Designing a nanobody against a cyclophilin TM1367-like protein

The target is a cyclophilin TM1367-like domain-containing protein from Candidatus Bathyarchaeota.

Target sequence: MAEGEFVRFLAPRSIDAIIRKLPVEGRAALYKEEVYFEIPVRLGKEKAKSTLEEGTIAFWPMGSALCIFFGKSQPYSPVNILGKITKNLKIFKKVKSGDTIKVELIS

Starting nanobody, numbered sequentially rather than by an antibody scheme: QVQLVESGGGLVQPGGSLRLSCAASRSIFDAIFTGWYRQAPGKERESVASHIIFGTPRYADSVKGRFTISRDNAKNTVYLQMNSLKPEDTAVYYCTTLSKDDDGPSWGQGTQVTVSS

All structures and binding changes here are computed predictions, not measurements.

1. In the model, does Ile53Phe/Lys100Leu/Gly104Asp tighten or loosen the complex? In the starting nanobody, Ile53 rests on target Ala29, Lys100 meets target Leu30 and pairs backbones with Lys32, and the Gly104 backbone hydrogen-bonds to target Tyr31.

Prediction: It loosens the complex greatly, leaving no reliable pose. Replacing flexible glycine may distort the CDR3 loop, though any of the three changes could be responsible. The starting design remains the template, the best so far, on which the next variant is built.

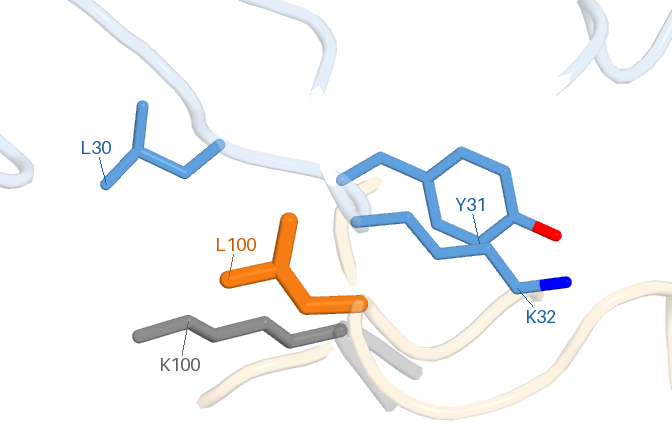
Lys100Leu laid onto the earlier pose near target Leu30, Tyr31 and Lys32, with the old side chain gray, the new one orange and target residues blue. Each close-up shows one of several predicted models, with close polar atoms joined by dashes; a bond that most other predictions lack is treated as absent in the text.

2. With Ile53Trp alone, replacing the CDR2 side chain that lies against target Ala29, is predicted binding tightened or loosened?

Prediction: Loosened, by the look of it. The model cannot place this variant with confidence. A rigid, bulky indole may fit poorly here.

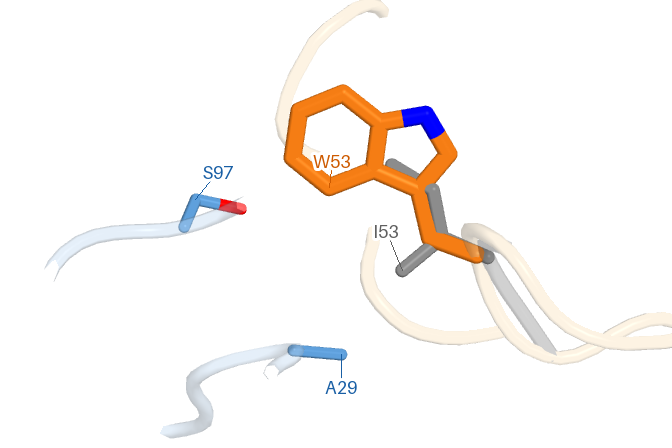
Ile53Trp beside target Ala29 and Ser97.

3. Is Ile52Leu/Ile53Arg expected to hold the target more firmly than the template does? Binder Ile52 leans on target Trp60, and Ile53 on target Ala29.

Prediction: Yes, more firmly, and this becomes the template. Leu52 reaches target Tyr36 as well as Trp60, Arg53 only grazes target Ala29 and Ser97, and binder Phe54 gains contact with Ala29. Leucine's shape may suit the aromatic patch, while arginine can perhaps bend toward solvent as tryptophan cannot. Their separate effects are unknown.

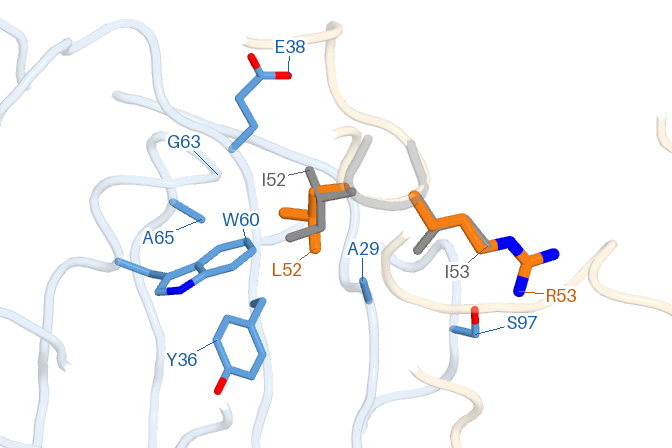
Ile52Leu/Ile53Arg near target Ala29, Tyr36, Trp60 and Ser97.

4. Does Phe54Leu/Asp103Ser tighten or loosen the modelled complex? Binder Phe54 covers target Arg27, Ala28, Ala29 and Gly98, while Asp103 forms a salt bridge with target Lys32.

Prediction: It loosens the complex sharply, and no dependable pose emerges. Leucine lacks the ring's flat face and serine cannot form a salt bridge, so either loss could matter.

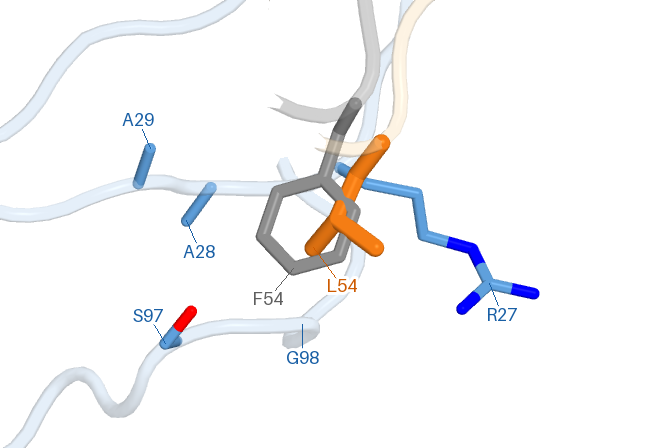
Phe54Leu against target Arg27, Ala28, Ala29 and Gly98.

5. With Phe33Trp/Phe54Asn/Leu98Phe, is computed binding tightened or loosened? Binder Phe33 touches target Trp60 and Tyr76, Phe54 covers the patch around target Ala28, and Leu98 meets target Tyr31 and Tyr76.

Prediction: Much loosened, it appears, with the pose uncertain. The two enlarged side chains may crowd the target's aromatic residues, and small, polar asparagine probably cannot reproduce the packing of Phe54.

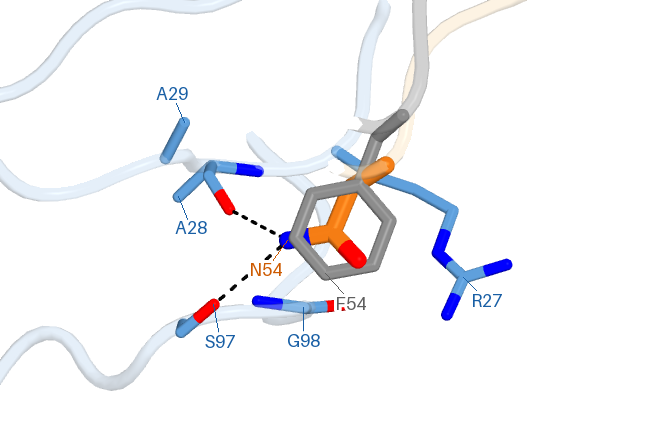
Phe54Asn near target Arg27, Ala28, Ser97 and Gly98.

6. Is the target predicted to be held more firmly with Phe54Leu/Tyr59Ile? Binder Phe54 lies over target Arg27 to Ala29 and Gly98, whereas binder Tyr59 has no lasting contact.

Prediction: No, far less firmly, and without a trustworthy pose. A second setback involving Leu54 suggests that the ring matters, although Tyr59 could also be supporting the nanobody's fold.

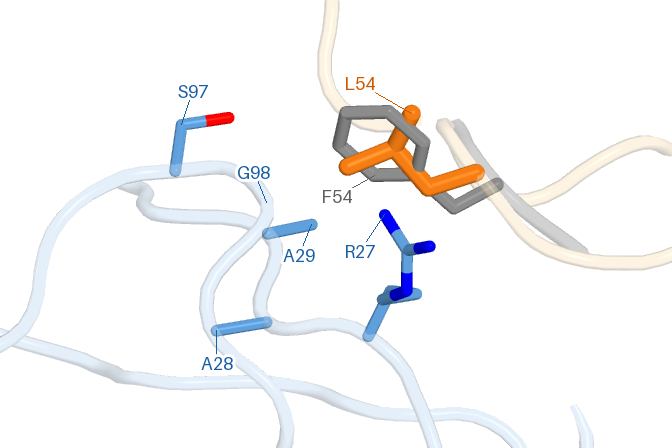
Phe54Leu beside target Arg27 to Ala29, Ser97 and Gly98.

7. In the model, does Pro105Leu tighten or loosen the complex? This CDR3 proline sits against target Tyr76.

Prediction: It tightens the complex, and Leu105 joins the template. The leucine contacts target Met62, plausibly a good match between flexible, nonpolar side chains. Elsewhere, binder Leu52 trades target Tyr36 for Phe37, and binder Arg58 gains contact with target Glu38 and a hydrogen bond to the Ile39 backbone. Binder Ser50 loses its hydrogen bond to the Met62 backbone, and binder Leu98 leaves Tyr76.

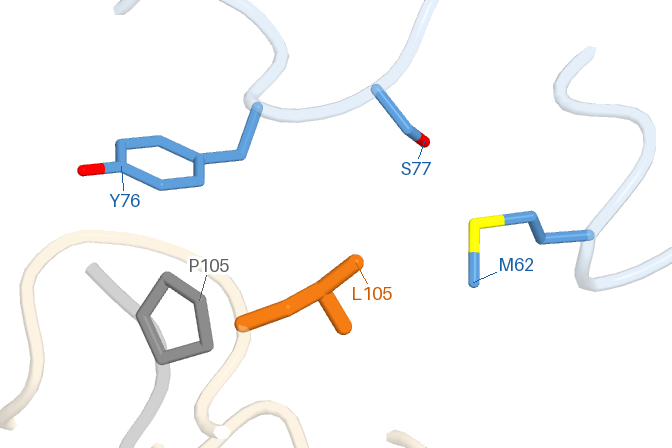
Pro105Leu near target Met62, Tyr76 and Ser77.

8. With Ser50Asp/Phe54Ile/Lys100Leu, is modelled binding tightened or loosened? Binder Ser50 brushes target Met62, Phe54 covers target Arg27, Ala28, Ser97 and Gly98, and Lys100 skims target Leu30 and Tyr31.

Prediction: Greatly loosened, it seems, and the model settles on no clear pose. Losing the ring is again a likely cause, and placing a charge beside methionine may add to the cost.

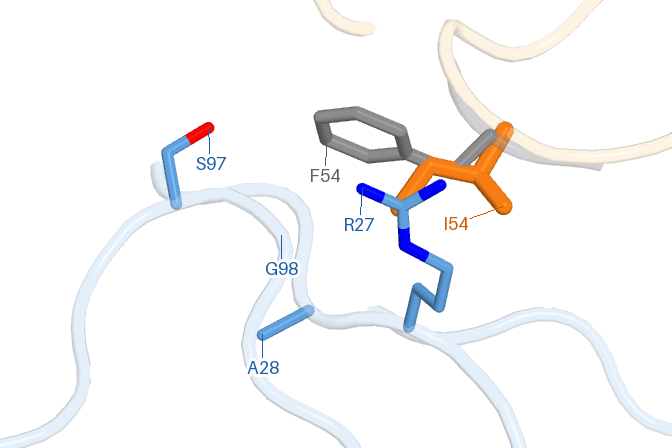
Phe54Ile laid onto the earlier pose, near target Arg27, Ala28, Ser97 and Gly98.

9. Is Ser50Leu/Thr56Arg/Leu105Ile predicted to leave the target more firmly bound? Binder Ser50 lightly touches target Met62, Leu105 rests against that same residue, and Thr56 hydrogen-bonds to target Glu38 through both backbone and side chain.

Prediction: No, much less firmly, with no reliable placement. Arginine complements glutamate in charge, but probably cannot copy threonine's short-range hydrogen bonding. The other two replacements could also upset the fit around Met62.

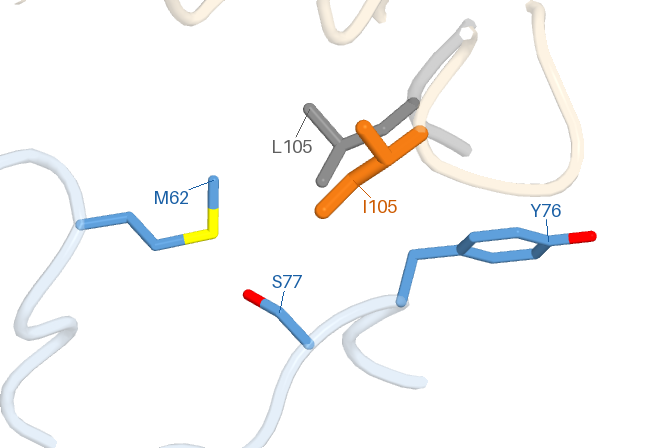
Leu105Ile laid onto the earlier pose, near target Met62, Tyr76 and Ser77.

10. Does Phe33Trp/Leu98Phe/Gly104Glu tighten or loosen the computed complex? Binder Phe33 now meets target Trp60, Met62 and Gly63, while the Leu98 side chain and Gly104 backbone both engage target Tyr31.

Prediction: It loosens the complex severely, leaving the pose unresolved. Phe33Trp/Leu98Phe fares badly here even with Phe54 intact, which is consistent with crowding, but the lost glycine is another possible cause.

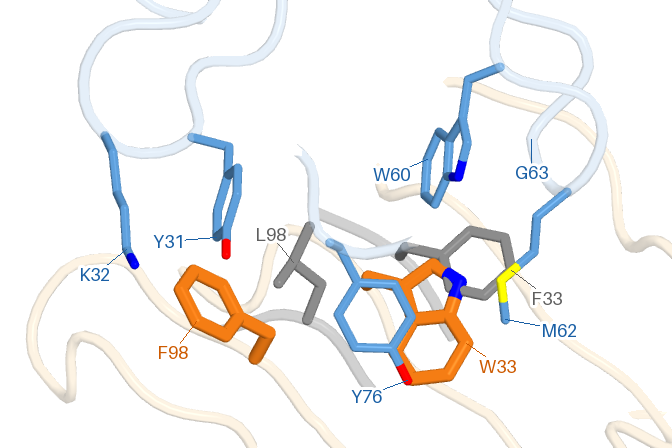
Phe33Trp/Leu98Phe among target Tyr31, Trp60, Met62 and Tyr76.

11. With Phe33Asn/Ser50Leu, is predicted binding tightened or loosened? The binder's Phe33 ring lies on target Trp60, Met62 and Gly63, with Ser50 at the edge of target Met62.

Prediction: Loosened a great deal, apparently, and no convincing pose forms. Asparagine would give up nonpolar packing, and Leu50, also present in variant 9, may be too large for its space.

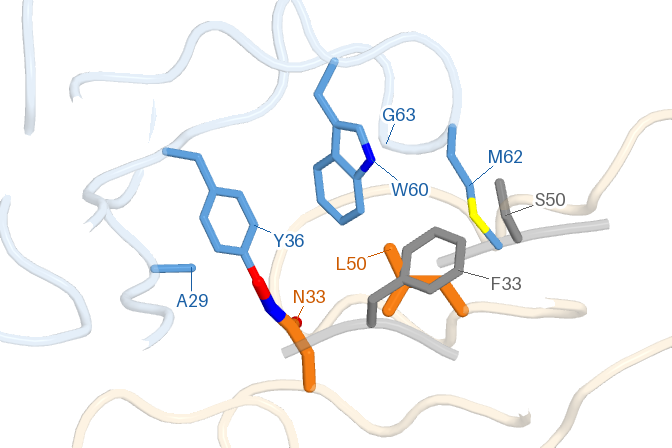
Phe33Asn/Ser50Leu near target Tyr36, Trp60, Met62 and Gly63.

12. Is Phe29Ser/Ala31Val/Ser99Leu predicted to hold the target more firmly than the template does? Binder Phe29 and Ala31, in CDR1, make no consistent contact, and Ser99 just reaches target Tyr31.

Prediction: Yes, more firmly, and all three are carried forward. Ser29 and Val31 stay off the target, and Leu99 still only grazes Tyr31. Binder Ile32 loses its packing against target Ala29 and Tyr36, as does binder Arg58 against target Glu38. The contacts do not explain the gain.

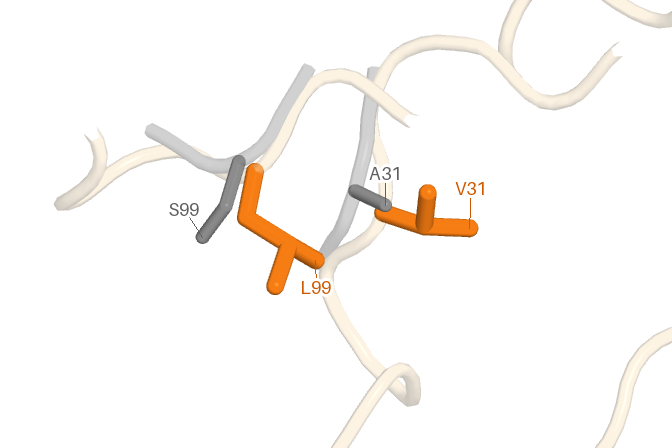
Ala31Val/Ser99Leu, with no target residue close enough to draw.

13. In the model, does Leu98Asp/Lys100Ile/Leu105Ile tighten or loosen the complex? Binder Leu98 presses on target Tyr31, Lys100 brushes that same residue, and Leu105 contacts target Met62.

Prediction: It loosens the complex drastically, with no dependable pose. A carboxylate is probably a poor substitute for leucine against an aromatic ring. Ile105, which branches nearer the backbone than leucine and also appears in variant 9, may contribute.

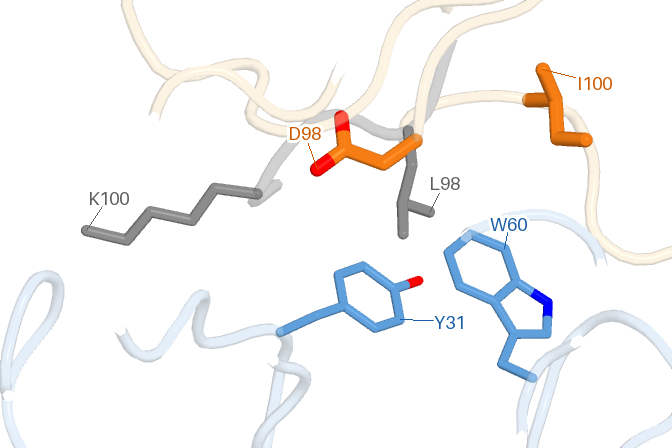
Leu98Asp/Lys100Ile laid onto the earlier pose, near target Tyr31 and Trp60.

14. With Phe54Thr/Tyr59Phe, is computed binding tightened or loosened? Binder Phe54 spans target Arg27 to Ala29, Ser97 and Gly98, and the Tyr59 backbone now hydrogen-bonds to target Arg42.

Prediction: Much loosened, by the look of it. Thr54 keeps contact with Arg27 to Ala29 and hydrogen-bonds to the Arg27 backbone, but gives up Ser97 and Gly98. Phe59 merely skims Arg42, while binder Leu52 gains target Ala29 and Tyr36. The new contacts may be too little to replace a ring that bridges two target segments, though the change at 59 could share the blame.

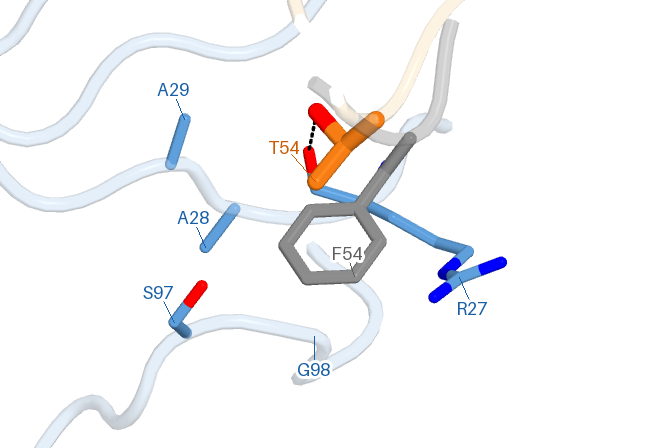
Phe54Thr against target Arg27 to Ala29, Ser97 and Gly98.

15. Is Ser50Asn/Arg58Val/Leu105Tyr predicted to hold the target more firmly than the template does? Binder Leu105 rests on target Met62, which Ser50 grazes. Binder Arg58 forms a salt bridge with target Glu38 and a hydrogen bond with Ser64, but lies near the target's like-charged Arg42.

Prediction: No, far less firmly. Asn50 remains marginal, Val58 contacts target Met62 and Gly63, and Tyr105 shifts to target Tyr76. Binder Phe33 also loses Gly63, and binder Tyr59 its bond to Arg42. Losing arginine's polar bonds and leucine's packing may outweigh any relief from charge repulsion.

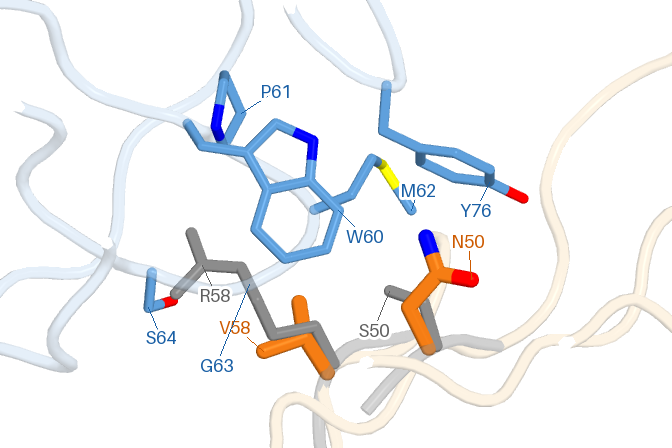
Ser50Asn/Arg58Val near target Met62, Gly63 and Ser64, with the old binder laid onto the new pose.

16. Does Asp30Asn/Ile32Val/Pro57Ile tighten or loosen the modelled complex? Binder Ile32 leans on target Tyr31, while binder Asp30 and Pro57 have no stable contact.

Prediction: It tightens the complex and becomes the template. Val32 only brushes target Ala29, Leu30 and Tyr31, and Asn30 and Ile57 remain off the interface. Binder Leu52 gains target Tyr36, while binder Tyr59 loses its bond to target Arg42. These contacts offer no clear explanation; a change in loop shape is one possibility.

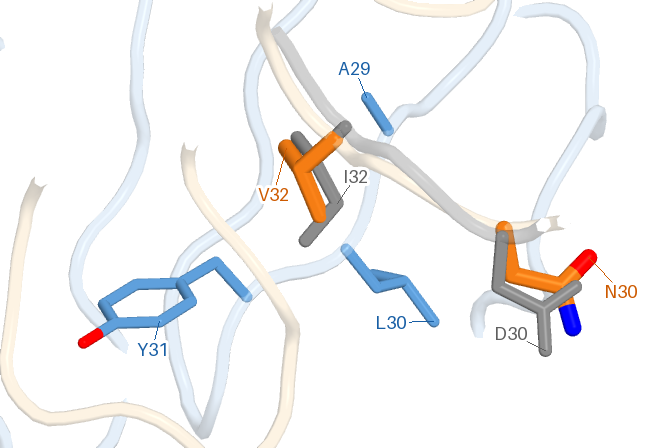
Asp30Asn/Ile32Val with target Ala29, Leu30 and Tyr31.

17. With Thr34Met, at a CDR1 position that makes no regular contact with the target, is modelled binding tightened or loosened?

Prediction: Seemingly neither. Met34 also stays clear of the target, which may be why it is tolerated. The template keeps Thr34.

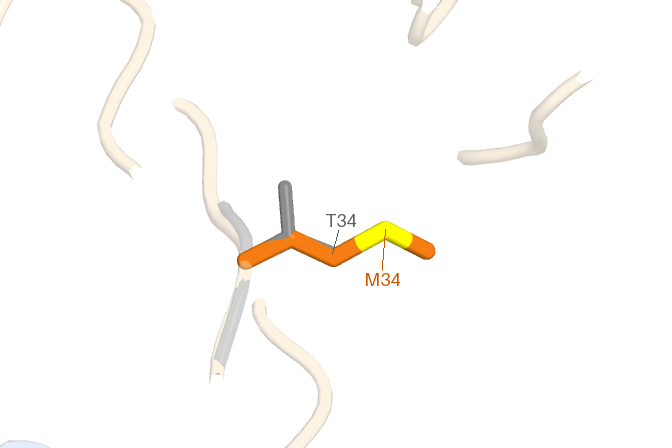
Thr34Met, with no target residue near enough to show.

18. Is Gly55Ser expected to leave the target more firmly bound? This CDR2 glycine makes only glancing contact with target Glu38.

Prediction: No, much less firmly. Ser55 now presses on Glu38, but binder Leu52 loses that residue and binder Phe33 loses target Gly63. As the only replacement, serine accounts for the drop. The loop may need a backbone turn that favors glycine, or lack room for even a small side chain.

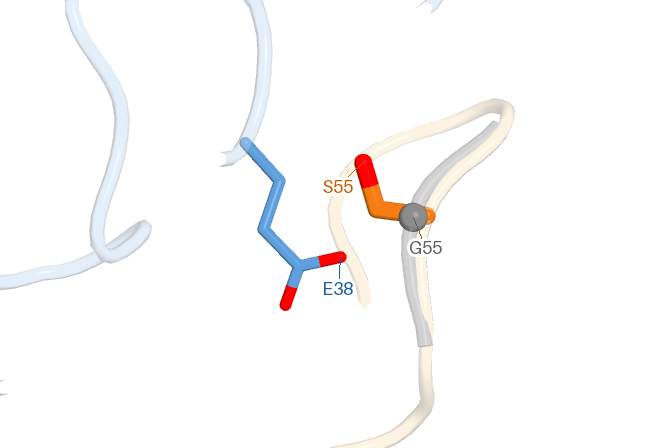
Gly55Ser beside target Glu38.

19. In the model, does Leu52Met/Gly55Thr/Gly104Met tighten or loosen the complex? Binder Leu52 nestles among target Ala29, Tyr36, Phe37 and Glu38, Gly55 skims target Glu38, and the Gly104 backbone bonds to target Tyr31.

Prediction: It loosens the complex greatly, and the pose is uncertain. Given the result with serine, threonine at 55 could be enough to cause this, so little can be inferred about either methionine.

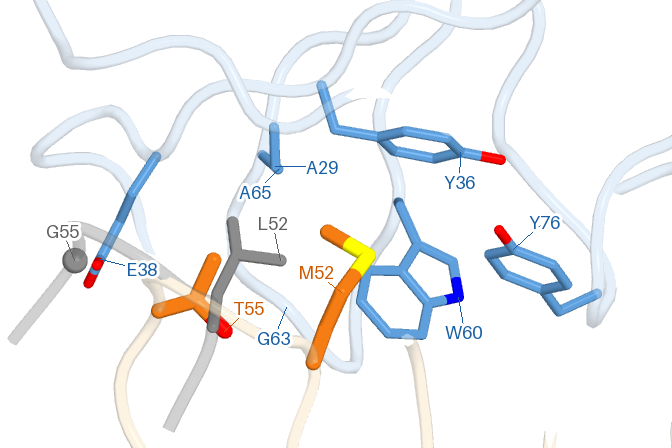
Leu52Met/Gly55Thr near target Ala29, Tyr36, Glu38 and Trp60.

The best design overall is variant 16, which carries Phe29Ser/Asp30Asn/Ala31Val/Ile32Val/Ile52Leu/Ile53Arg/Pro57Ile/Ser99Leu/Pro105Leu. It is predicted to bind far better than the starting nanobody, with a confidently modelled interface.

Final sequence: QVQLVESGGGLVQPGGSLRLSCAASRSISNVVFTGWYRQAPGKERESVASHLRFGTIRYADSVKGRFTISRDNAKNTVYLQMNSLKPEDTAVYYCTTLLKDDDGLSWGQGTQVTVSS

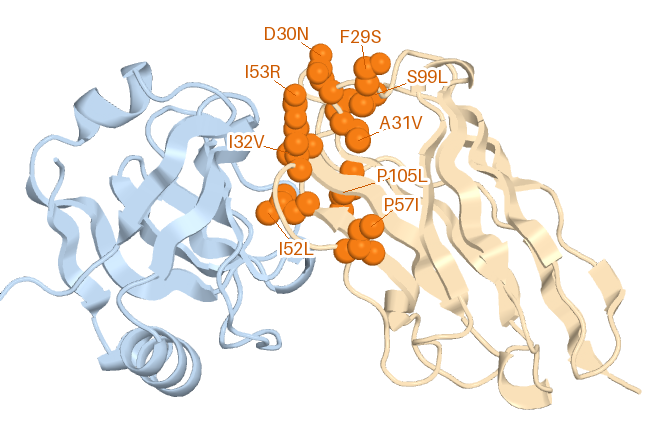
The whole final complex, with the target pale blue, the binder pale orange and side chains that differ from the start as orange spheres.

What does this target want from a binder? The predictions favor closely fitted nonpolar side chains on several patches. An aromatic ring at binder position 54 spans target Arg27, Ala28, Ser97 and Gly98, and leucine at 52 fits against target Ala29 and Tyr36 to Glu38. Binder Phe33, Tyr37 and Leu105 gather around target Met62, with Leu105 the only improvement shown in isolation, while binder Leu98 covers target Tyr31.

The favored designs also keep their polar partners: binder Thr56 for target Glu38, binder Arg58 for target Ser64, binder Asp103 for target Lys32, and the backbones of binder Asp102 and Gly104 for target Tyr31. Positions with little contact, such as 29 to 31, 57 and 99, leave room for change.

The predictions argue most directly against replacing glycine at 55 or placing tryptophan at 53. Less certainly, because the evidence comes from combined replacements, they disfavor removing the ring at 54, enlarging 33 and 98 or making them polar, and replacing the binder's Ser50, Lys100 or Gly104.